Side chains at the interface between a minibinder and ribonuclease VapC

Our starting design is a helical minibinder of 87 residues, and it rests against its target, the bacterial ribonuclease VapC, mainly through its third and fourth helices and the loop leading into the third. All the structures and effects we discuss come from computation, and none has been measured in an experiment.

The target: MILLDTSLLIDCLTGPKRSAPAVRRAIEQGERIVLCTLVLYEWLRGPRTPAELLAQEALFPRNSALDFGPEEAATAARLYRAVPRSRGRELDLAIAATAISMDARLWTLNQEDFRDVPELHLESPH

The starting binder: SKETERTVAKLLKIARKIVKLYQEMVAGGEKLKGGKVTPEEQEAFDEFMETIKESGNTFLHILVILLLTDEEMAIFSMLYLLYRKSQ

Modelled complex:
Amino acid sequence: MILLDTSLLIDCLTGPKRSAPAVRRAIEQGERIVLCTLVLYEWLRGPRTPAELLAQEALFPRNSALDFGPEEAATAARLYRAVPRSRGRELDLAIAATAISMDARLWTLNQEDFRDVPELHLESPH
Amino acid sequence: SKETERTVAKLLKIARKIVKLYQEMVAGGEKLKGGKVTPEEQEAFDEFMETIKESGNTFLHILVILLLTDEEMAIFSMLYLLYRKSQ
């Protein structure tokens, strides 16, 4: 199972779509690709076109997004206490907590934002 | 796998047929009725979904959508969502 962070989702569905080939390869190999509700929130609050919103719903329908529940809340709080400069990183730590809870590999273009997070399976798609 | 490559090629052909049917309808001055795909689009989507089901990989529609051009992706995504809503 692979969880896309917001940077990867944007790079998959917008502009030159440079991350789309990596997502295609993962699906060919039988990988499950998912979003979480926090990634969906960041995507929806951003400057998306109607076409991009339709594509996102066709590929990753909102009803399939991983929830942020009590387990994820507890994990995110533990991560917040464990990492340096955690203030301002609350959303990234909640996304990481969701990946940890689901035993998912996190794909991101912003490796440096997650590199210090314990227990996280962090991968580059490239 | 070569079997997966053949399945994706078939799905891509069906997806482009669906896009073409929509484009020809719009070029003829018509619109979708009642928020539903046309009967021809419905038949092609039924074949698309059956082909995915037979493959055993329920995520192949994502892979196929990502192979479309920007225009094709926008059209197919809209029609796919209308089709899925009616199922």

In the binder's loop, N57 hydrogen bonds to the backbone of target I27, and F59 lies against target R32. On helix 3, binder I62, L63, I65, L66 and L67 cover a largely nonpolar patch around target V23, I27 and L59, flanked by R24 and E28, while binder H61 hydrogen bonds to the backbone of target A58. On helix 4, binder D70 forms a salt bridge with target K17, and binder M73, S77, M78, Y80 and L81 line the target helix that carries L54, A55 and A58.

We compare each mutant with the parent, meaning the best design so far, and a mutation is carried forward only if it improves predicted binding.

We begin with D70Q, on binder helix 4, which is predicted to impair binding severely. The aspartate pairs with target K17, whereas the neutral glutamine only grazes that lysine, and binder L66 also loses contact with target C12. The likely lesson is that the negative charge matters here and polarity alone cannot replace it.

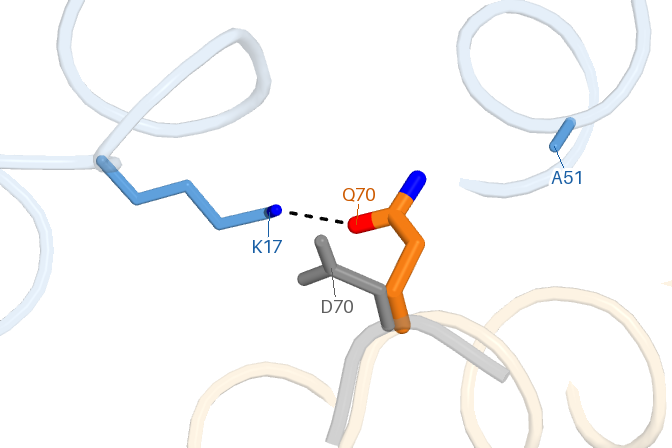
Binder D70Q beside target K17 and A51, with the old side chain in gray, the new one in orange and the target's residues in blue. Throughout, dashed lines are the polar contacts of just the one model drawn; the discussion ignores those that don't recur across predictions.

With L81K, farther along the same helix, computed binding goes down sharply. The leucine rests on target L54, E57 and A58, but the lysine mutant cannot be placed reliably, so we have no new contacts to inspect. A lysine might seem a good partner for target E57, yet a charge probably sits poorly against the two nonpolar neighbours.

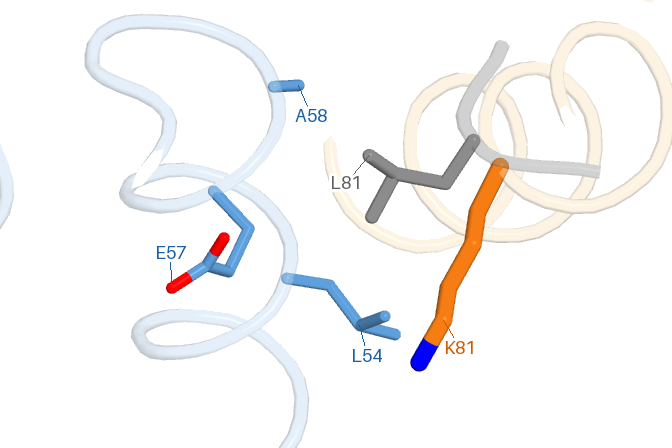
Binder L81K with target L54, E57 and A58.

In the binder's loop, N57W leaves predicted affinity about where it was. The hydrogen bond to the backbone of target I27 disappears, and the tryptophan leans on target E28 instead. Binder L63 also lets go of target I27, and binder L66 of target C12. The broad ring may make up for these losses, but without a gain we keep the asparagine.

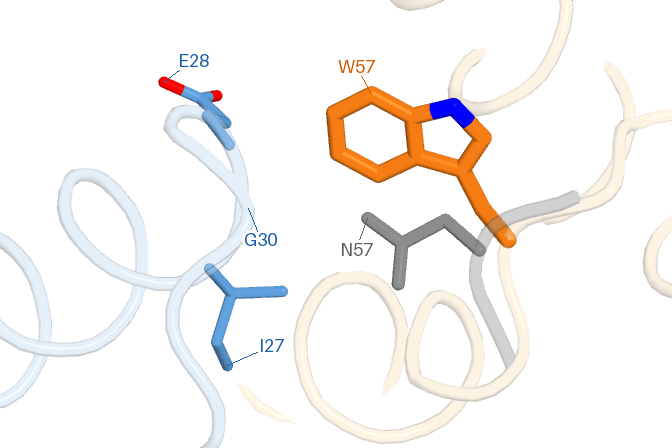
Binder N57W near target I27, E28 and G30.

A valine at the same position, N57V, gives a predicted loss. Its side chain cannot hydrogen bond to target I27, and it finds no lasting contact of any other kind. Taken with the tryptophan, this suggests that the bond can be spared only when something replaces it.

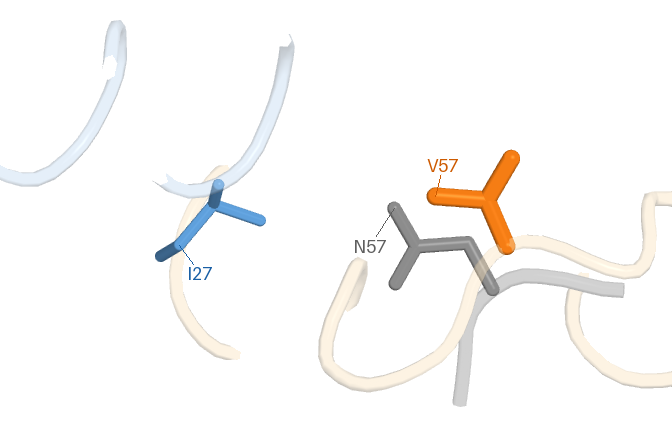
Binder N57V and target I27.

We move to helix 3 with I62V, and predicted affinity increases. The valine touches the same target residues as the isoleucine, I27, L59 and F60, and binder F59 now reaches target I27 as well. Trimming a carbon may let the neighbouring loop settle closer while preserving the nonpolar fit. This mutant becomes the parent.

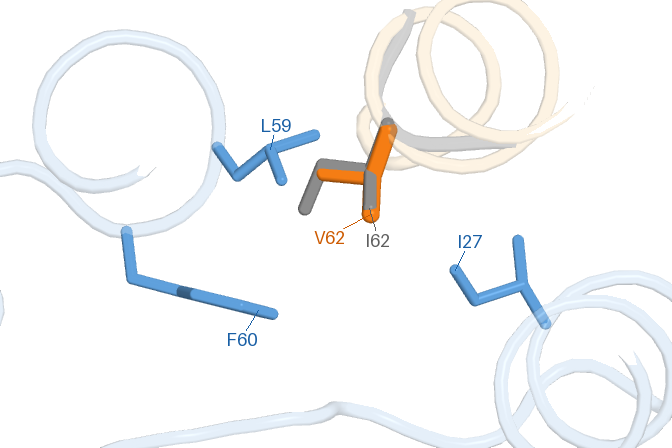
Binder I62V among target I27, L59 and F60.

One turn along, the predicted effect of L66R is strongly negative. In the parent, this leucine nestles among target C12, V23, R24 and L59, and its backbone hydrogen bonds to R24. With arginine, no dependable arrangement of the complex emerges. Presumably a long, positive side chain suits neither the nonpolar hollow nor the target arginine beside it.

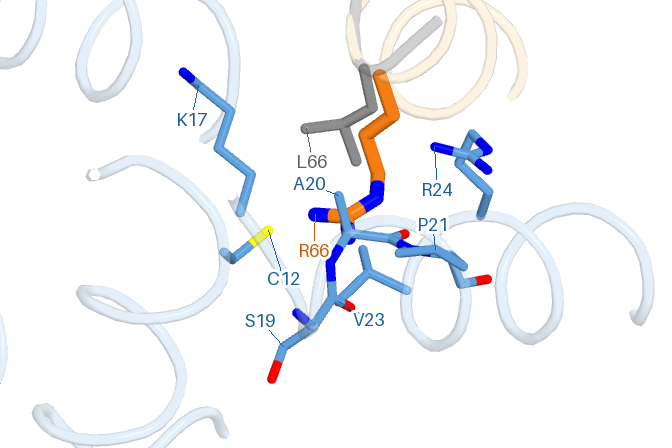
Binder L66R laid onto the parent's pose, with target residues including C12, A20, V23 and R24.

Next door, L67A brings a large predicted loss. The leucine lies along target R24, which the alanine hardly reaches. Although binder I65 gains contact with target A58, binder V62 loses target F60, and binder L66 loses both target C12 and its backbone hydrogen bond to R24. In this parent, then, the leucine seems to support its neighbours' contacts as well as its own.

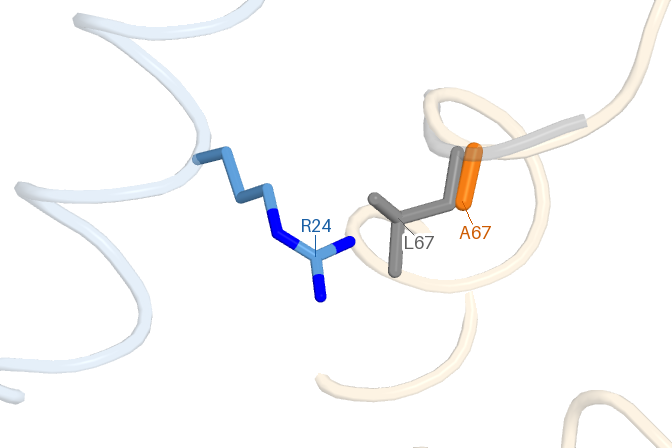
Binder L67A next to target R24.

Also on helix 3, L63V is predicted to improve binding. The valine keeps the leucine's contacts with target R24, I27 and E28, and binder L66 picks up target A20. Against that, binder F59 leaves target I27, binder V62 leaves target F60, and the backbone bond from binder L66 to target R24 goes. The smaller side chain may let the helix seat differently, though the contacts alone do not explain the gain. The parent is now I62V+L63V.

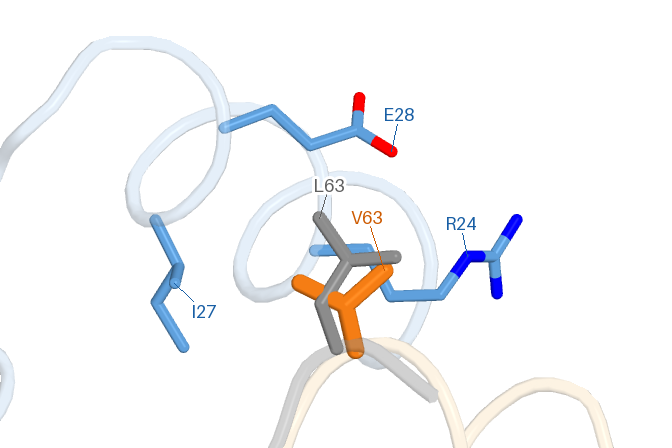
Binder L63V facing target R24, I27 and E28.

On this new parent we revisit N57V, and predicted affinity decreases steeply. Once more the hydrogen bond to the backbone of target I27 is lost, with no stable contact in its place. Valine is thus disfavored in both backgrounds, though the contacts do not tell us why the penalty is larger here.

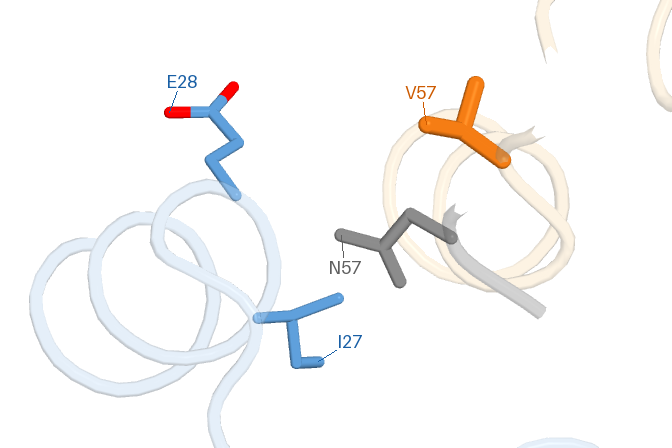
Binder N57V with target I27 and E28.

Back on helix 4, M73E sends computed binding far down. The methionine lies against target K17 and A55, and the glutamate mutant yields no trustworthy pose. Even with a lysine nearby, this position seems to need a flexible, nonpolar side chain. A glutamate could be costly to strip of water, and it would sit only a turn from the binder's own negative D70.

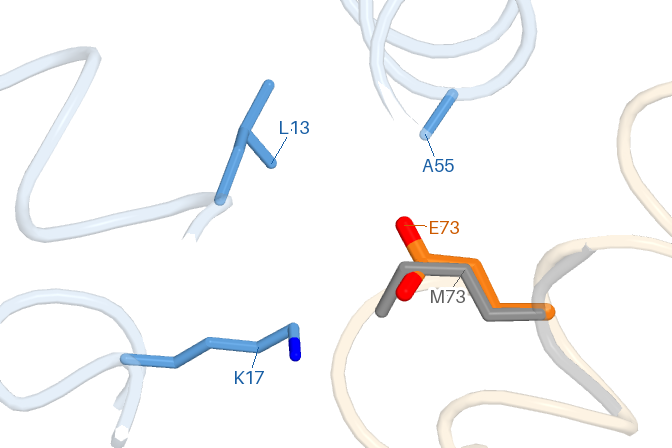
Binder M73E overlaid on the parent's pose, with target L13, K17 and A55.

Y80F, on the same helix, makes no appreciable difference to predicted binding. Either ring rests on target A58, which suggests that the tyrosine's hydroxyl adds little. The parent keeps its tyrosine.

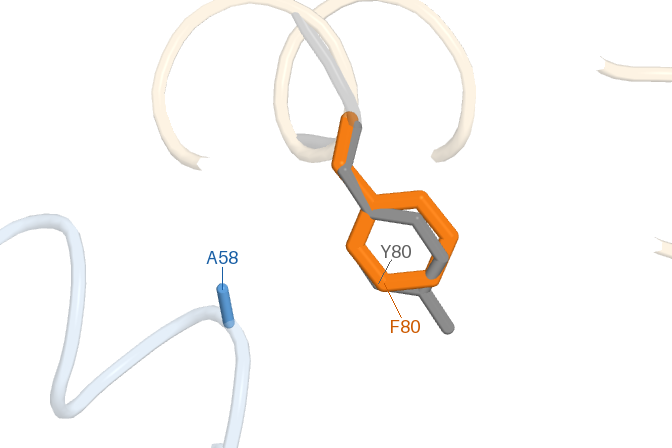
Binder Y80F beside target A58.

Over on binder helix 1, the predicted effect of T4N is roughly neutral. The threonine sits against target E28, while the asparagine hydrogen bonds to that residue's backbone, and binder V62 regains target F60. One kind of contact appears to be exchanged for another of similar worth, so a new hydrogen bond need not bring a gain.

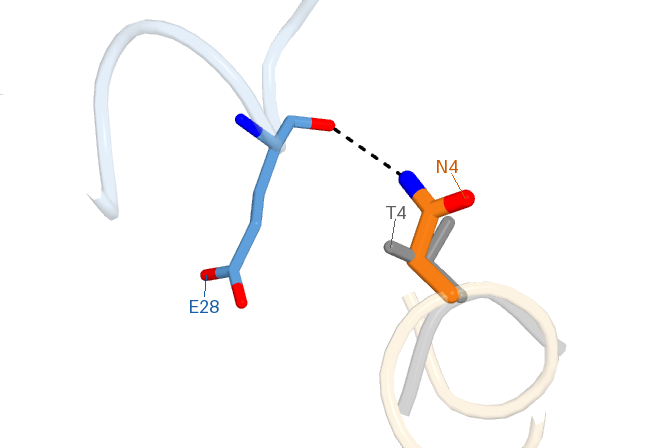
Binder T4N and target E28.

Now consider L66I, on helix 3, which is predicted to impair binding greatly. In the current parent the leucine reaches target C12, A20, V23, R24 and L59, and the isoleucine retains only A20. The two side chains are equal in size and both nonpolar, but isoleucine branches closer to the backbone. Together with the arginine mutant, this points to a site that selects for shape as well as chemistry.

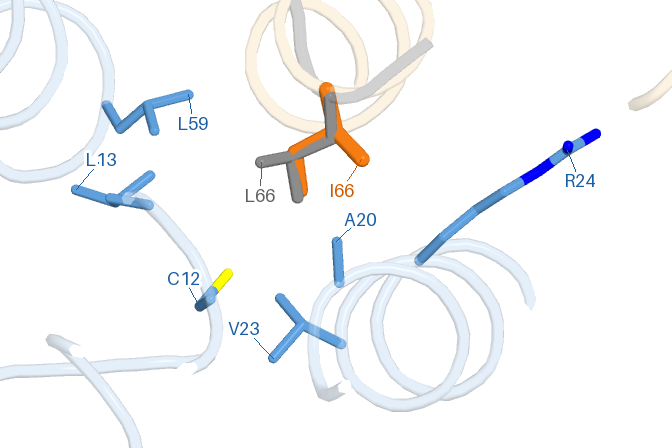
Binder L66I among target C12, L13, A20, V23, R24 and L59.

With A74M, on helix 4, computed binding holds about level. The alanine only brushes target A51, and the longer methionine makes real contact with it. That extra contact apparently adds little, perhaps because it is offset by the cost of holding a flexible side chain still. The alanine stays.

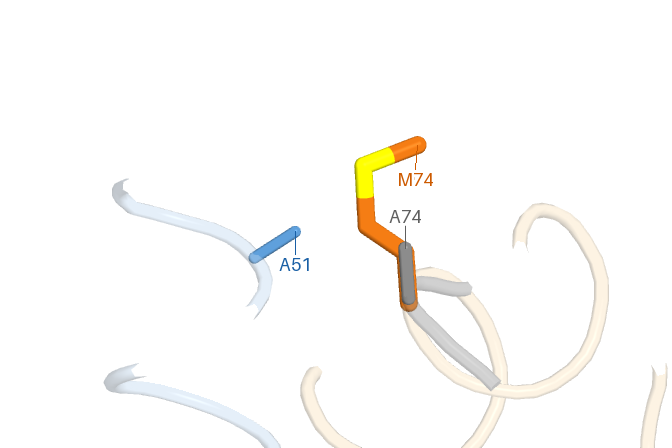
Binder A74M near target A51.

We return to L67A, now on the I62V+L63V parent, and predicted affinity is essentially unchanged. As before, the alanine scarcely reaches target R24, and binder L66 loses target C12. But the other earlier casualties, binder V62's contact with target F60 and binder L66's backbone bond to target R24, are already absent from this parent. That may be why the same mutation costs so much in one background and so little in the other.

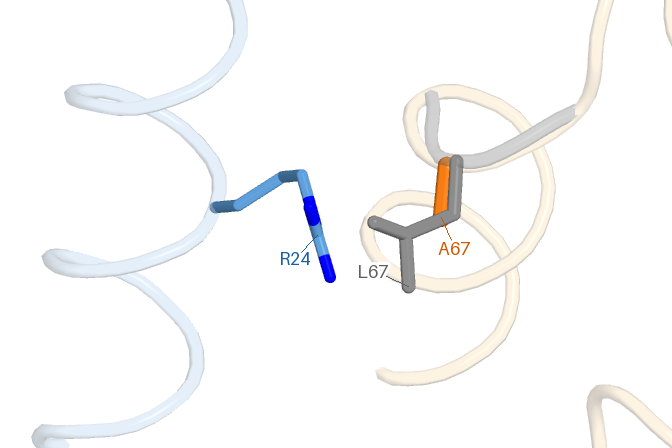
Binder L67A alongside target R24.

For S77R, in helix 4, the predicted loss is large. The small serine fits against target L54, and the arginine mutant has no placement we can rely on. The simplest inference is that the binder and target helices run too close here to admit a long, charged side chain.

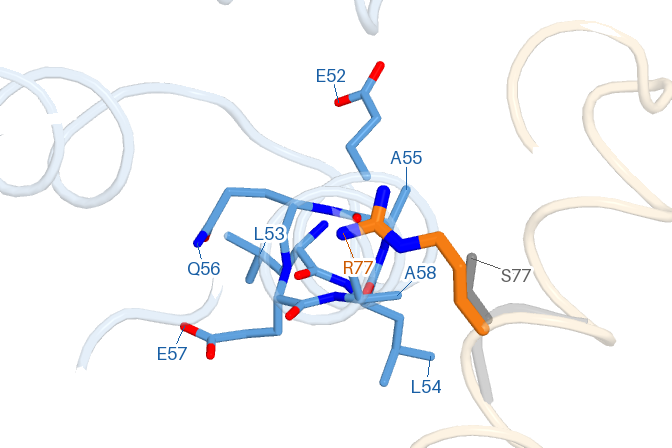
Binder S77R laid onto the parent's pose, with the target stretch from E52 to A58.

A turn farther on, L81V neither raises nor lowers computed binding noticeably. The valine meets target L54, E57 and A58, just as the leucine does, and the leucine is retained. Set beside the earlier lysine, this suggests that nonpolar character matters more here than exact length.

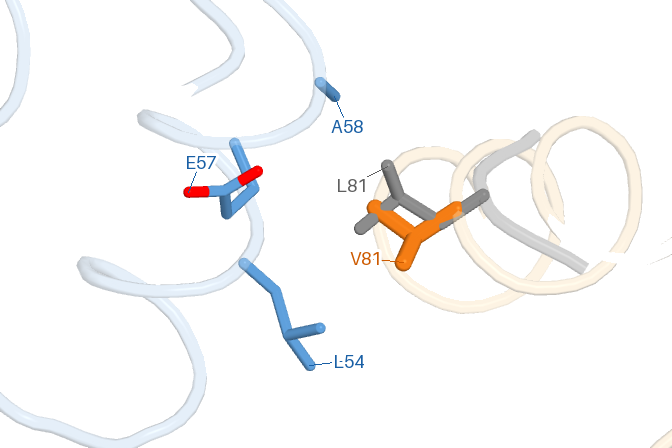
Binder L81V facing target L54, E57 and A58.

Putting a charge on helix 3 with L67E leaves predicted binding much the same. The glutamate still lies along target R24 and adds a salt bridge to it, but it also comes close to the negative target E28. Meanwhile binder L66 recovers its backbone bond to target R24 and loses target C12. Attraction and repulsion plausibly cancel, and the parent keeps its leucine.

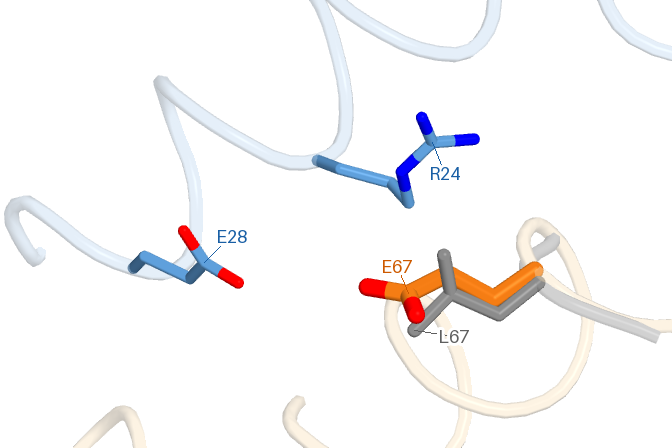
Binder L67E with target R24 and E28.

In the binder's loop, F59Q gives a predicted gain. The phenylalanine touches only target R32, whereas the glutamine fits against target I27, R32 and I33 and hydrogen bonds to the backbone of I33. Nearby, binder H61 adds a hydrogen bond to the backbone of target L59 and binder V62 regains target F60, although binder L66 loses target C12. An amide can satisfy exposed backbone groups on a strand as a phenyl ring cannot, which probably helps anchor the loop. We carry this mutation forward.

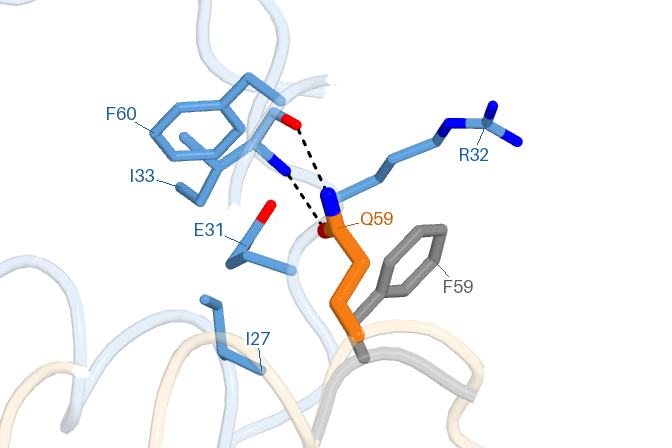
Binder F59Q among target I27, E31, R32, I33 and F60.

The best design of the series is therefore F59Q+I62V+L63V. Its predicted binding is far better than that of the starting design, and its interface is modelled with confidence.

Its sequence: SKETERTVAKLLKIARKIVKLYQEMVAGGEKLKGGKVTPEEQEAFDEFMETIKESGNTQLHVVVILLLTDEEMAIFSMLYLLYRKSQ

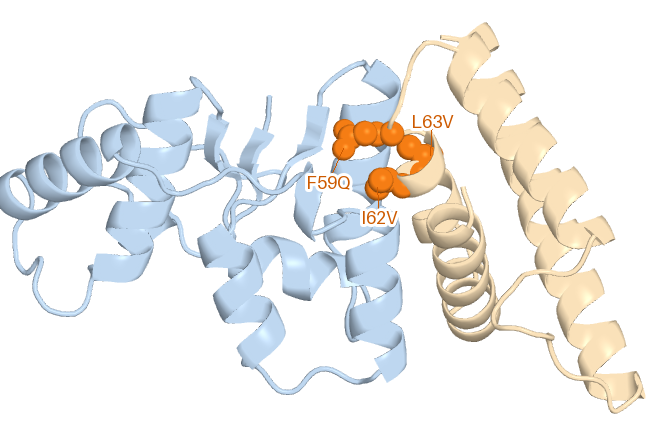
The whole final complex, with the target in pale blue, the binder in pale orange and the side chains of F59Q+I62V+L63V as orange spheres.

So what does this target want from a binder? On helix 3, the predictions favor a compact nonpolar face, with valines at binder positions 62 and 63 around target I27, and leucine at 66 against target A20, V23, R24 and L59. In the loop they favor amides that reach the target's backbone, with binder N57 bonding to I27 and binder Q59 to I33. On helix 4 they favor a negative charge at binder position 70 opposite target K17, methionine at 73, a small residue at 77, and leucine or valine at 81. Binder positions 4, 74 and 80 tolerate the alternatives tried, as does 67 once valine occupies 63.

The predictions argue against neutralizing binder D70, against isoleucine at 66, and against giving up the hydrogen bond at 57 with nothing in return. They also disfavor the charged side chains tried at binder positions 66, 73, 77 and 81, even where the target offers an opposite charge nearby.